A nanobody against a fungal SGNH esterase

The starting design is a nanobody that rests all three of its binding loops, CDR1 to CDR3, on a largely loop-built surface of its target, an SGNH hydrolase-type esterase domain-containing protein from leotiomyceta. Every structure and binding effect described here is computed, not measured.

Target, possibly one domain of the protein: MVFGDSYSTTGSWFPGDKSSTRNPIGNPSMPGQTTSGGLNWVGQVTSQLNNSLVLTYDFAVTGATTDKELVDTYASDCFDDQVDTFHSNLASKPSYAPWTPKNTLAAVWIGINDVGENFWDRRPAPIDTILDRYFELLQILYDDGVRKFVLLTIPPFDRAPVMIGQSQIDLKQLRSDIDTYNSDIAQRLTAFKNANRGVTAQVFDTAPYFEVAMNNPKAYGAPDATCVNSDGVSCLWHDNYHPGLAIHKLVALGFVDALTGSFF

Starting binder: EVQLAESGGGLVEPGGSLRLSCAASGRIFFFSDMGWGRQAPGKQRELVATIDFRGITNYVDSVKGRFTISRDNAKNTVYLQMNSLKPEDTAVYYCNAKPVSPYDPLKESWGQGTQVTVSS

Predicted starting complex, target first:
């Protein structure tokens, strides 16, 4: 199961076709509707890097925050709505998705827009308030029977092309919010594991996989670290905010490697 | 709802100058190609100048050398400096925001417009 935003979405619509051998993301047809220019990290993990059949329910929505009432957005659904969709439809382990605690992983990559929306409004993100809600939502997944969690960190999106022309003072604040968010997730996950019996959970740090490409863009077919191309391959970035295929593949490879022996 | 706030229109003599302003939210301003369009009576609206997040500009031929689009990232504001104005520049001028990503939940939007009238 995947929860998140534009960095993770495949454009799946829950009432549509369910995940199957014919289409492991259910809908739309692979690669789905991604922001990468092709297969994103979800599509890579589901269909390219799998050793056995992986069925994926991707709830991620472009522009999603943790909760629209805490950090407003134009997204149709946020992480709270995605968890509600899981709770209402999959918590019962229906015949089309007879998941078990042992065979199911919840991957959560949310917070880019929580931090980002506050940055564009020129204010610090209310990180404690956001993460209180984030972990309330994880508790709902746990109470529904989910036992395996991976929490992906906010990537260094302060280096995205859209950040060209931002002041050094504003970029310093953004970096501080990213670092605080990622540190606080790790601390809160420790508390969550201690409070909840039978949890297997880890933080997956996304930063190294972004940084290796951005620090050496020519090794990944890009002329520099900030160019944009809609083809998803000629630059590291598909648009001014969303990584292309090279970064998504690095994240997917790192994700599978980090979970080898625990889920894969 | 997207909000684009134009100002600076008015009446001016041929050869005169005006400066239009458009303020937007940061969410719109940095994720859109910003621009100015105009609509003369009985004509279709035409985009006359654009500026992207890097500050790269484009103009239609009829305004090149006379109009200058610029941006102030600290104020989330684009400007259209209109010099050497001609009667054929008479139109309602609209601020434009076109999202860079086709997957942006926001769509292309236009302001309410500001009237520019060039007459002797």
């Amino acid at each position: 199961m995947v929860f998140g935003d534009s960095y993770s979405t495949t454009g799946s619509w829950f009432p549509g076709d369910k995940s199957s051998t014919r289409n492991p993301i259910g809908n739309p047809s692979m690669p789905g509707q991604t922001t990468s220019g092709g297969l994103n990290w979800v599509g890579q993990v589901t269909s390219q890097l799998n050793n056995s059949l992986v069925l994926t329910y991707d709830f991620a929505v472009t522009g999603a925050t943790t909760d629209k009432e805490l950090v407003d957005t134009y997204a149709s659904d946020c992480f709270d709505d995605q968890v509600d969709t899981f709770h209402s439809n999959l918590a019962s382990k229906p015949s089309y998705a007879p998941w078990t605690p042992k065979n199911t992983l919840a991957a959560v990559w949310i917070g880019i827009n929580d931090v980002g929306e506050n940055f564009w409004d020129r204010r610090p993100a209310p990180i404690d308030t956001i993460l209180d809600r984030y972990f309330e939502l994880l508790q709902i997944l746990y109470d529904d029977g989910v036992r395996k969690f991976v929490l992906l960190t906010i990537p260094p999106f302060d280096r995205a092309p859209v950040m060209i022309g931002q002041s050094q003072i504003d970029l310093k604040q953004l970096r501080s919010d990213i670092d605080t968010y990622n540190s606080d997730i790790a601390q809160r996950l420790t508390a969550f594991k201690n409070a909840n019996r039978g949890v297997t959970a880890q933080v997956f740090d996304t930063a190294p996989y972004f940084e290796v490409a951005m620090n050496n863009p020519k090794a990944y077919g890009a002329p520099d670290a900030t160019c944009v191309n809609s083809d998803g391959v000629s630059c590291l970035w598909h648009d001014n905010y969303h990584p292309g295929l090279a970064i998504h593949k690095l994240v997917a490879l790192g994700f599978v490697d980090a979970l080898t022996g625990s889920f894969f | 709802e997207v909000q684009l706030a134009e100002s600076g229109g008015g009446l001016v003599e041929p050869g005169g100058s005006l400066r239009l302003s458009c303020a937007a939210s940061g969410r719109i301003f940095f994720f859109s190609d910003m621009g100015w369009g105009r609509q003369a009576p009985g004509k279709q609206r035409e985009l006359v100048a654009t500026i992207d997040f890097r500050g790269i500009t484009n103009y239609v031929d009829s305004v090149k050398g006379r109009f200058t689009i610029s941006r102030d990232n600290a104020k989330n504001t684009v400007y259209l400096q209109m010099n050497s104005l001609k009667p054929e520049d008479t139109a309602v001028y609209y601020c434009n925001a076109k999202p860079v990503s086709p997957y942006d939940p926001l769509k292309e939007s236009w302001g309410q417009g500001t009237q520019v009238t060039v007459s002797s």

Numbering runs sequentially along each chain, without an antibody scheme. CDR1 lays two phenylalanines against the target's W120, while its R27 forms a salt bridge with the target's E117. CDR2 meets the target's P161, V162 and T226, and CDR3 reaches from the target's D239 to its Y74. All substitutions are in the binder, and each mutant is built on and compared with the reference, the best design so far.

We begin with F30M, in CDR1. F30 packs against the target's W120 and Q166, and its backbone hydrogen-bonds to the target's N240. The mutant is likely a much poorer binder than the reference. It has no reliable pose, so we cannot read its contacts, but flexible methionine may be a poor stand-in for a flat ring.

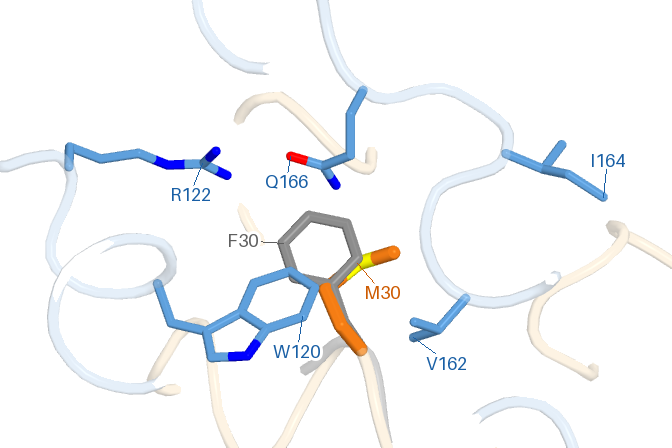
F30M near the target's W120, V162 and Q166, with the old side chain gray, the new one orange and target residues blue. Each close-up shows one of several predicted models, with close polar atoms joined by dashes; some don't hold up in repeat predictions, and the text doesn't count them.

F30E puts a negative charge at the same contact with the target's W120 and Q166. Once it is made, the binder is predicted to grip far more loosely than the reference. No convincing pose emerges. Shielding a carboxylate from water is costly, which may add to the loss of the ring.

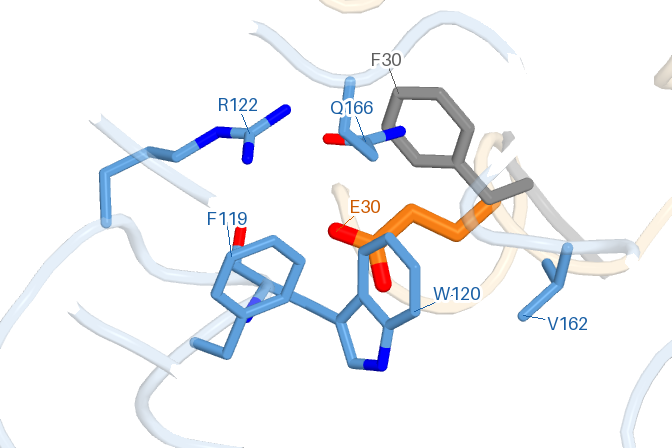
F30E laid onto the reference pose, near the target's W120, R122 and Q166.

The next mutant combines F30W, F31R and S101T. F30 and F31 share the target's W120, F31 also touches its V162 and Y241, and S101 in CDR3 hydrogen-bonds to its D239. The combination seems highly unfavorable to predicted binding, and the pose is uncertain. Arginine in the nonpolar site of F31 is a plausible cause, though the three effects cannot be separated.

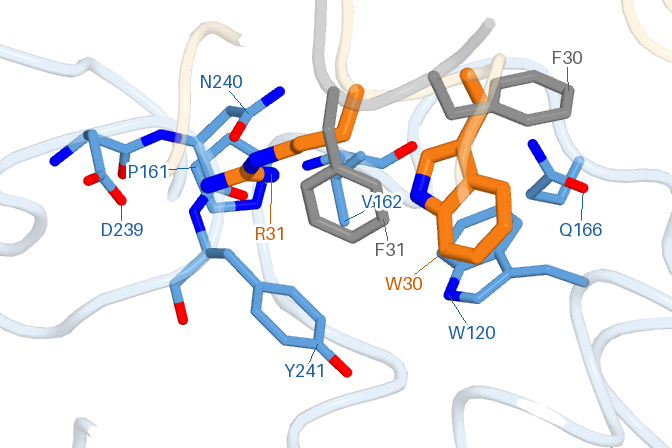
F30W and F31R laid onto the reference pose, near the target's W120, V162 and Y241.

F30Y adds a hydroxyl to the ring lying against the target's W120 and Q166. Binding is expected to decrease relative to the reference. The pose is again unreliable. The drop is smaller than with methionine or glutamate, so the ring may help while the hydroxyl finds no suitable partner.

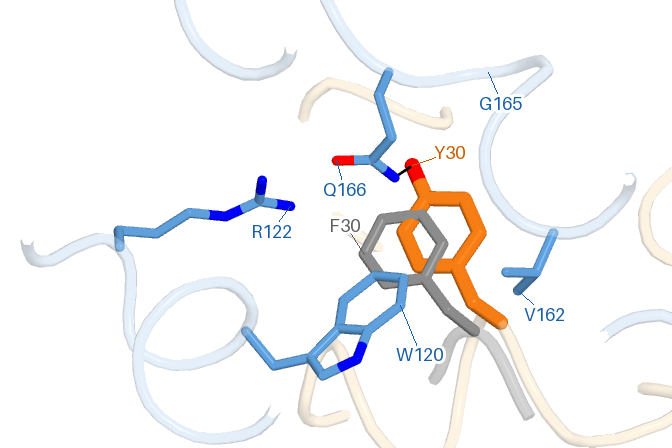
F30Y near the target's W120, G165 and Q166.

F30L offers those same target residues a branched aliphatic side chain. Its predicted affinity trails that of the reference, with no dependable pose. Nonpolar character alone appears insufficient here, perhaps because leucine lacks a broad, flat face.

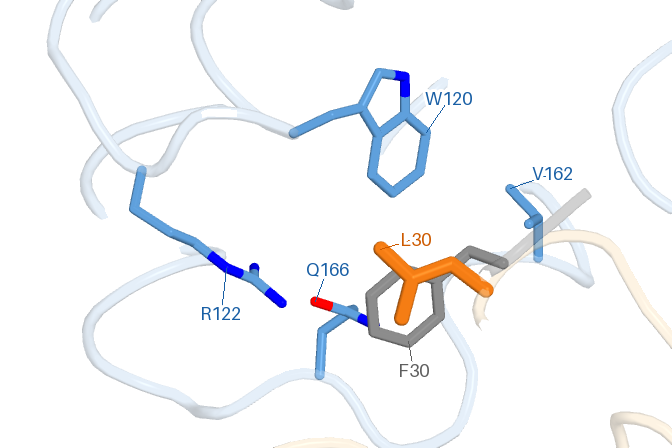
F30L near the target's W120, V162 and Q166.

D104P changes a CDR3 residue with no steady target contact. This mutant is likely a better binder than the reference. P104 packs on the target's Y74, while the binder's R27 gains packing on W120, a salt bridge to D121 and a hydrogen bond to the E117 backbone. The binder's L106 lets go of the target's Y74, and its Y103 leaves the target's T34. Proline may stiffen the loop while removing a charge from an acidic neighborhood. This becomes the reference.

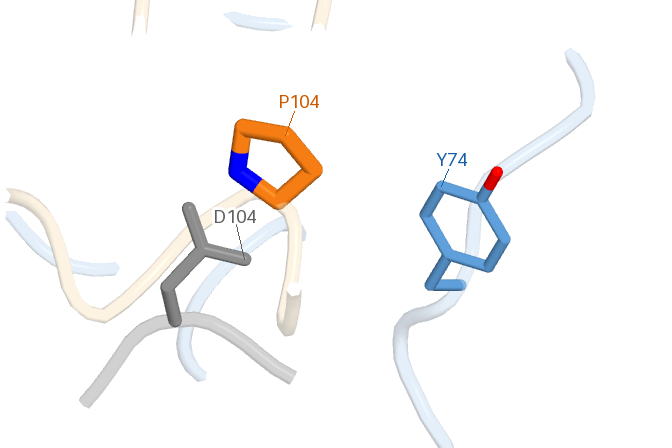
D104P beside the target's Y74, with the old binder laid onto the new pose.

Next come F53V, V100I and S101G. F53, in CDR2, packs on the target's P161, V162, V228 and N240. V100 and S101 only graze the area around the target's D239 in this reference. The binder is predicted to hold on far more loosely, and its placement is uncertain. Valine may be too short to reach its partners, or glycine may loosen CDR3.

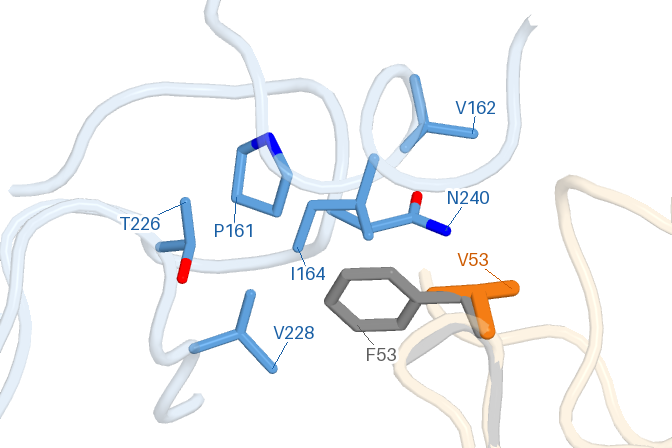
F53V laid onto the reference pose, near the target's P161, V162 and V228.

S101F enlarges a serine that brushes the target's D239, N240 and H242. In this reference, it appears strongly unfavorable to predicted binding. There is no trustworthy pose, and the old contacts do not explain so large a loss.

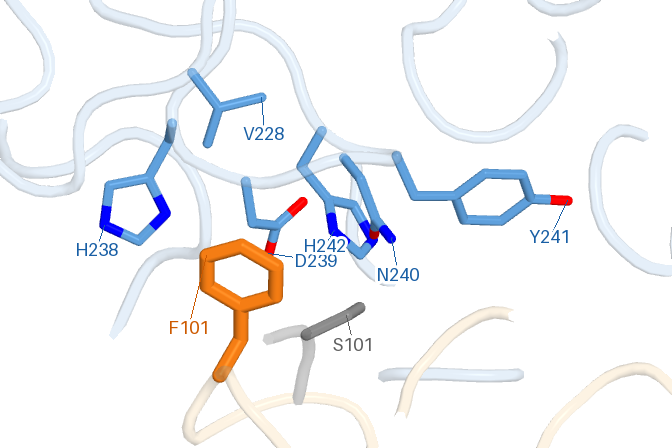
S101F near the target's D239, N240, Y241 and H242.

Now consider F30W, F53L and P102F. F30 lies on the target's W120, G165 and Q166, F53 on the patch around its V162, and P102 on its H242. Binding is expected to increase over the reference. W30 keeps the same packing partners but loses the backbone bond to the target's N240, and L53 retains only V162. F102 packs on the target's T35, H238 and D239, bonding to D239 through its backbone, and the binder's R54 regains a hydrogen bond to the target's T226 backbone. The larger rings may cover more surface, though no single substitution can take the credit. All three carry forward.

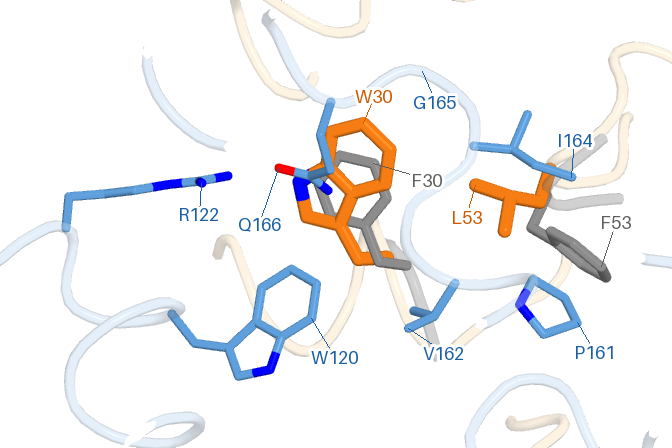
F30W and F53L near the target's W120, V162, G165 and Q166.

F31L, Y103W and P104V are tried together. F31 touches the target's W120, V162 and Y241, and P104 its Y74. Y103 now sits among the target's T62, G63, Y74 and E117, hydrogen-bonding to T73, E117 and the Y74 backbone. Predicted affinity falls far below that of the reference. L31 keeps only the target's W120, W103 packs on its T62 and H242 without those hydrogen bonds, and V104 makes no steady contact. Each change sheds interactions, so all may contribute.

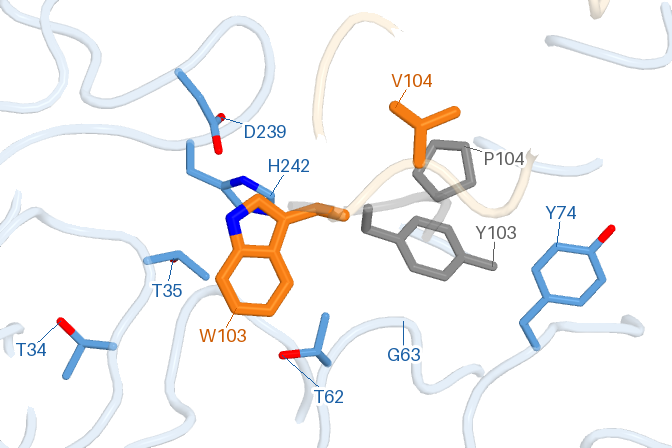
Y103W and P104V near the target's T62, Y74 and H242.

F31M alone replaces the ring that spans the target's W120, V162 and Y241. The result is likely a much poorer binder than the reference. M31 reaches only W120, and the binder's L53 also loses the target's V162. New contacts from the binder's W30 to R122 and V100 to N240 apparently do not compensate. This isolated change suggests that a ring is needed to bridge the site.

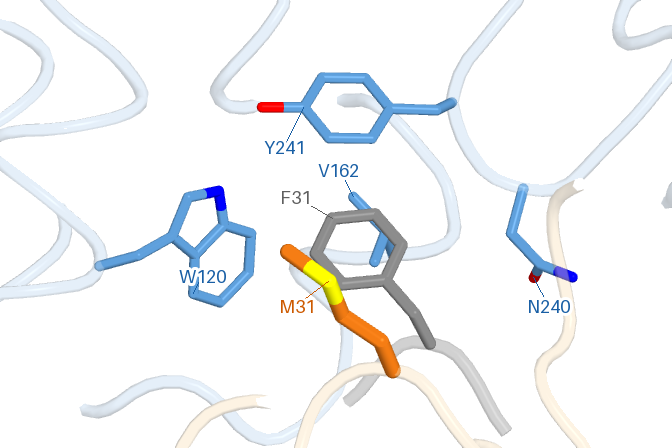
F31M near the target's W120, V162 and Y241.

Another mutant carries F31H, S101N and P105M. F31 fills the site just described, S101 skims the target's D239, N240 and Y241, and P105 rests on its Y74. The computed grip is far looser than that of the reference, with no settled pose. Histidine may be too small and polar to replace F31, though the CDR3 changes could also matter.

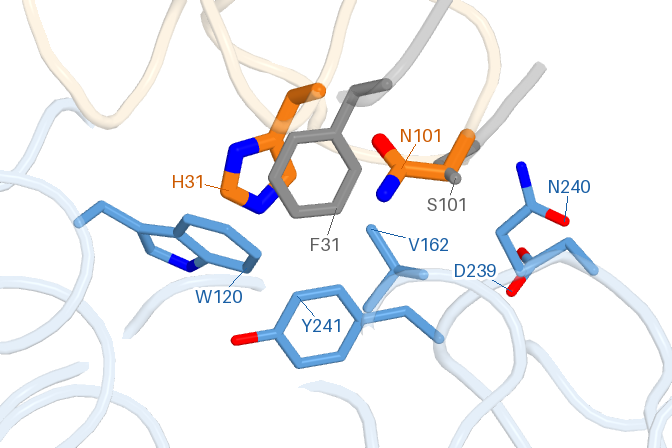
F31H and S101N near the target's W120, V162, D239 and Y241.

We turn to R54K, F102L and Y103W. In this reference, R54 forms a salt bridge with the target's D224 and hydrogen bonds with its T226. F102 packs on the target's T35, H238 and D239, and Y103 bonds to its T73, Y74 and E117. The set seems unfavorable to predicted binding. The pose shifts, K54 and L102 have no steady contacts, and W103 moves to the target's Y241 and H242. The binder's R27 trades the target's W120 and D121 for D72 and T73. Keeping charge or nonpolar character may not be enough when shape and hydrogen-bonding groups change.

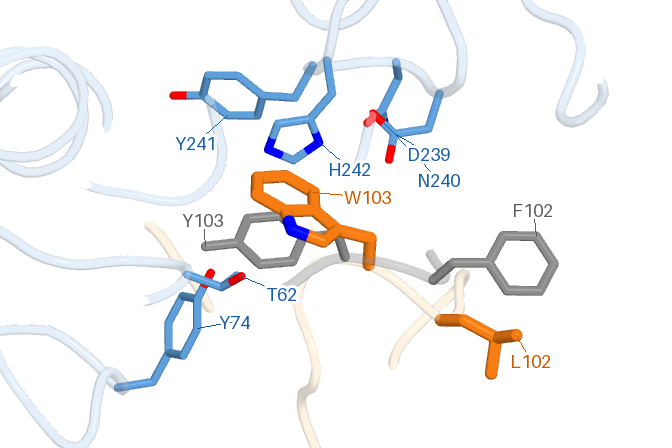
Y103W and F102L near the target's Y74, D239, Y241 and H242, with the old binder laid onto the new pose.

F31A, L53I and F102P alter all three loops. F31 and L53 both touch the target's V162, and F102 lies along its T35, H238 and D239. Binding is expected to drop sharply from the reference, and no reliable pose is found. Alanine would leave the F31 site nearly empty, a plausible cause given F31M, although another ring is lost at 102.

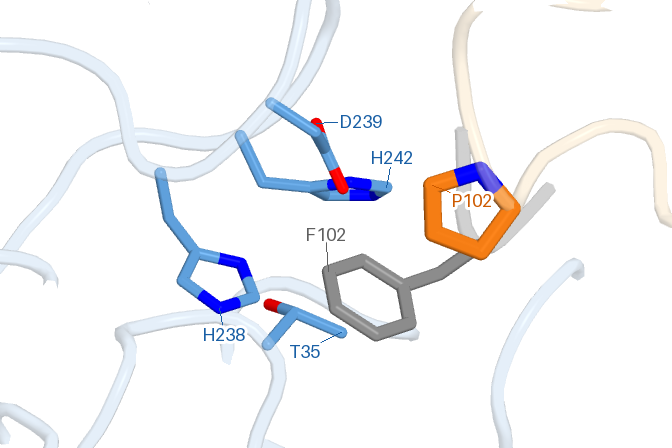
F102P near the target's T35, H238, D239 and H242.

The next combination is M34I, S101F and P105G. The binder's M34 has no steady target contact, S101 grazes the target's D239, N240 and Y241, and P105 packs on its Y74. Predicted affinity exceeds that of the reference. F101 packs on the target's V162, D239, N240 and Y241, while I34 stays out of contact and G105 just brushes Y74. The binder's F102 leaves its earlier contacts for the target's T62, and P104 adds T62 and G63. S101F fared badly in an earlier background, so its fit probably depends on other changes, perhaps the flexibility of G105 or the replacement of P102. This is the new reference.

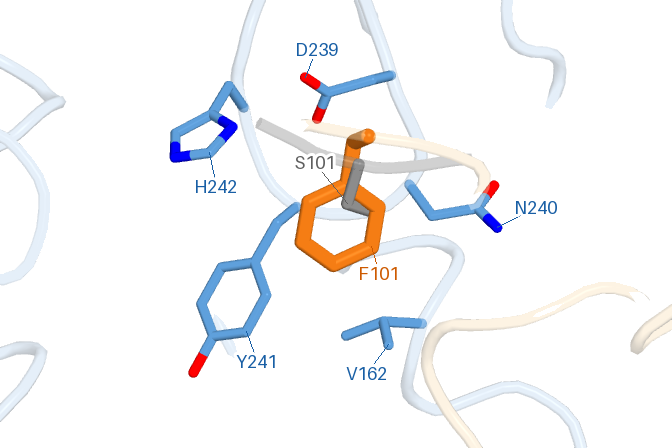
S101F near the target's V162, D239, N240 and Y241.

F31N, R54K and F101V follow. F31 and F101 share the target's V162 and Y241, while R54 packs on its I164 and bonds to its T226 backbone. This is likely a much poorer binder than the reference, and its pose is unresolved. Removing both rings may hollow out the nonpolar center of the interface, with lysine an added unknown.

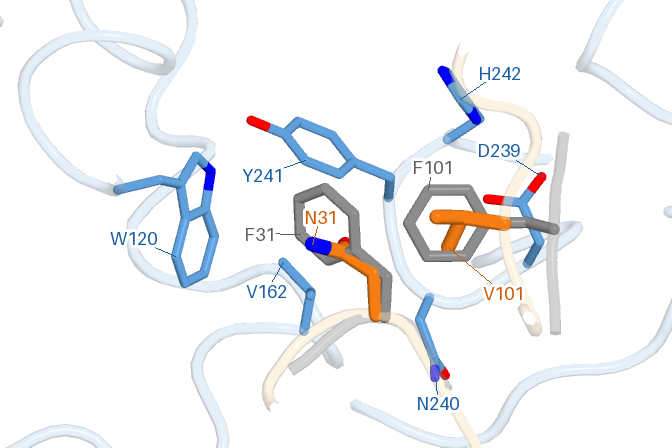
F101V and F31N laid onto the reference pose, near the target's W120, V162 and Y241.

R27L, R54Y and F102D each alter a charge. R27 pairs with the target's E117 and D121 and packs on its W120, R54 meets its I164 and T226, and F102 touches its T62. The binder is predicted to grip far more loosely than the reference, with no credible pose. Losing two positive charges and adding a negative one probably suits this acidic surface poorly.

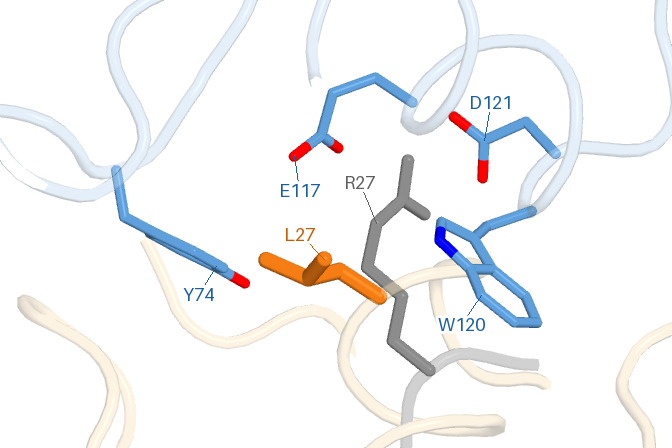
R27L near the target's Y74, E117, W120 and D121.

The best design overall carries F30W, M34I, F53L, S101F, P102F, D104P and P105G. It is predicted to bind far better than the starting design, and its modelled interface is well defined.

Final binder: EVQLAESGGGLVEPGGSLRLSCAASGRIFWFSDIGWGRQAPGKQRELVATIDLRGITNYVDSVKGRFTISRDNAKNTVYLQMNSLKPEDTAVYYCNAKPVFFYPGLKESWGQGTQVTVSS

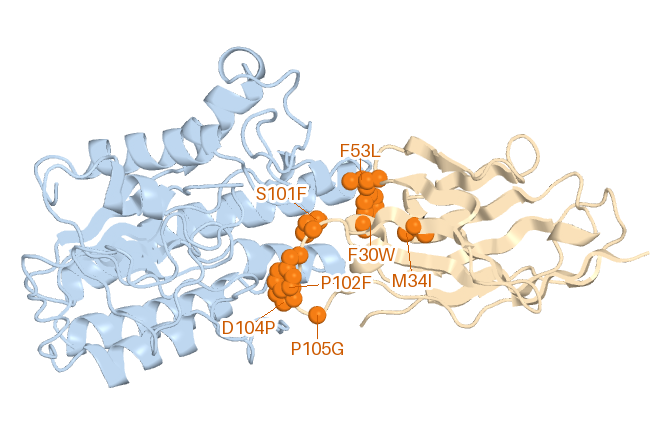
The whole final complex, with the target pale blue, the binder pale orange and side chains that differ from the start as orange spheres.

Against this target, the predictions favor an aromatic core with polar anchors around it. Binder position 31 needs phenylalanine to span the target's W120, V162 and Y241, and position 30 favors phenylalanine or tryptophan against W120 and Q166. Phenylalanine at 101 extends the core when the surrounding sequence accommodates it. Leucine at 53 suffices against the target's V162, and phenylalanine at 102 and proline at 104 cover the area around its T62 and Y74. The anchors are the binder's R27 facing the target's E117 and D121, R54 facing the T226 backbone, and Y103 facing E117, though these were only ever replaced alongside other residues. The predictions argue against aliphatic, polar or charged side chains at 30 and 31, tryptophan at 103, and aspartate at 104 or, less certainly, 102.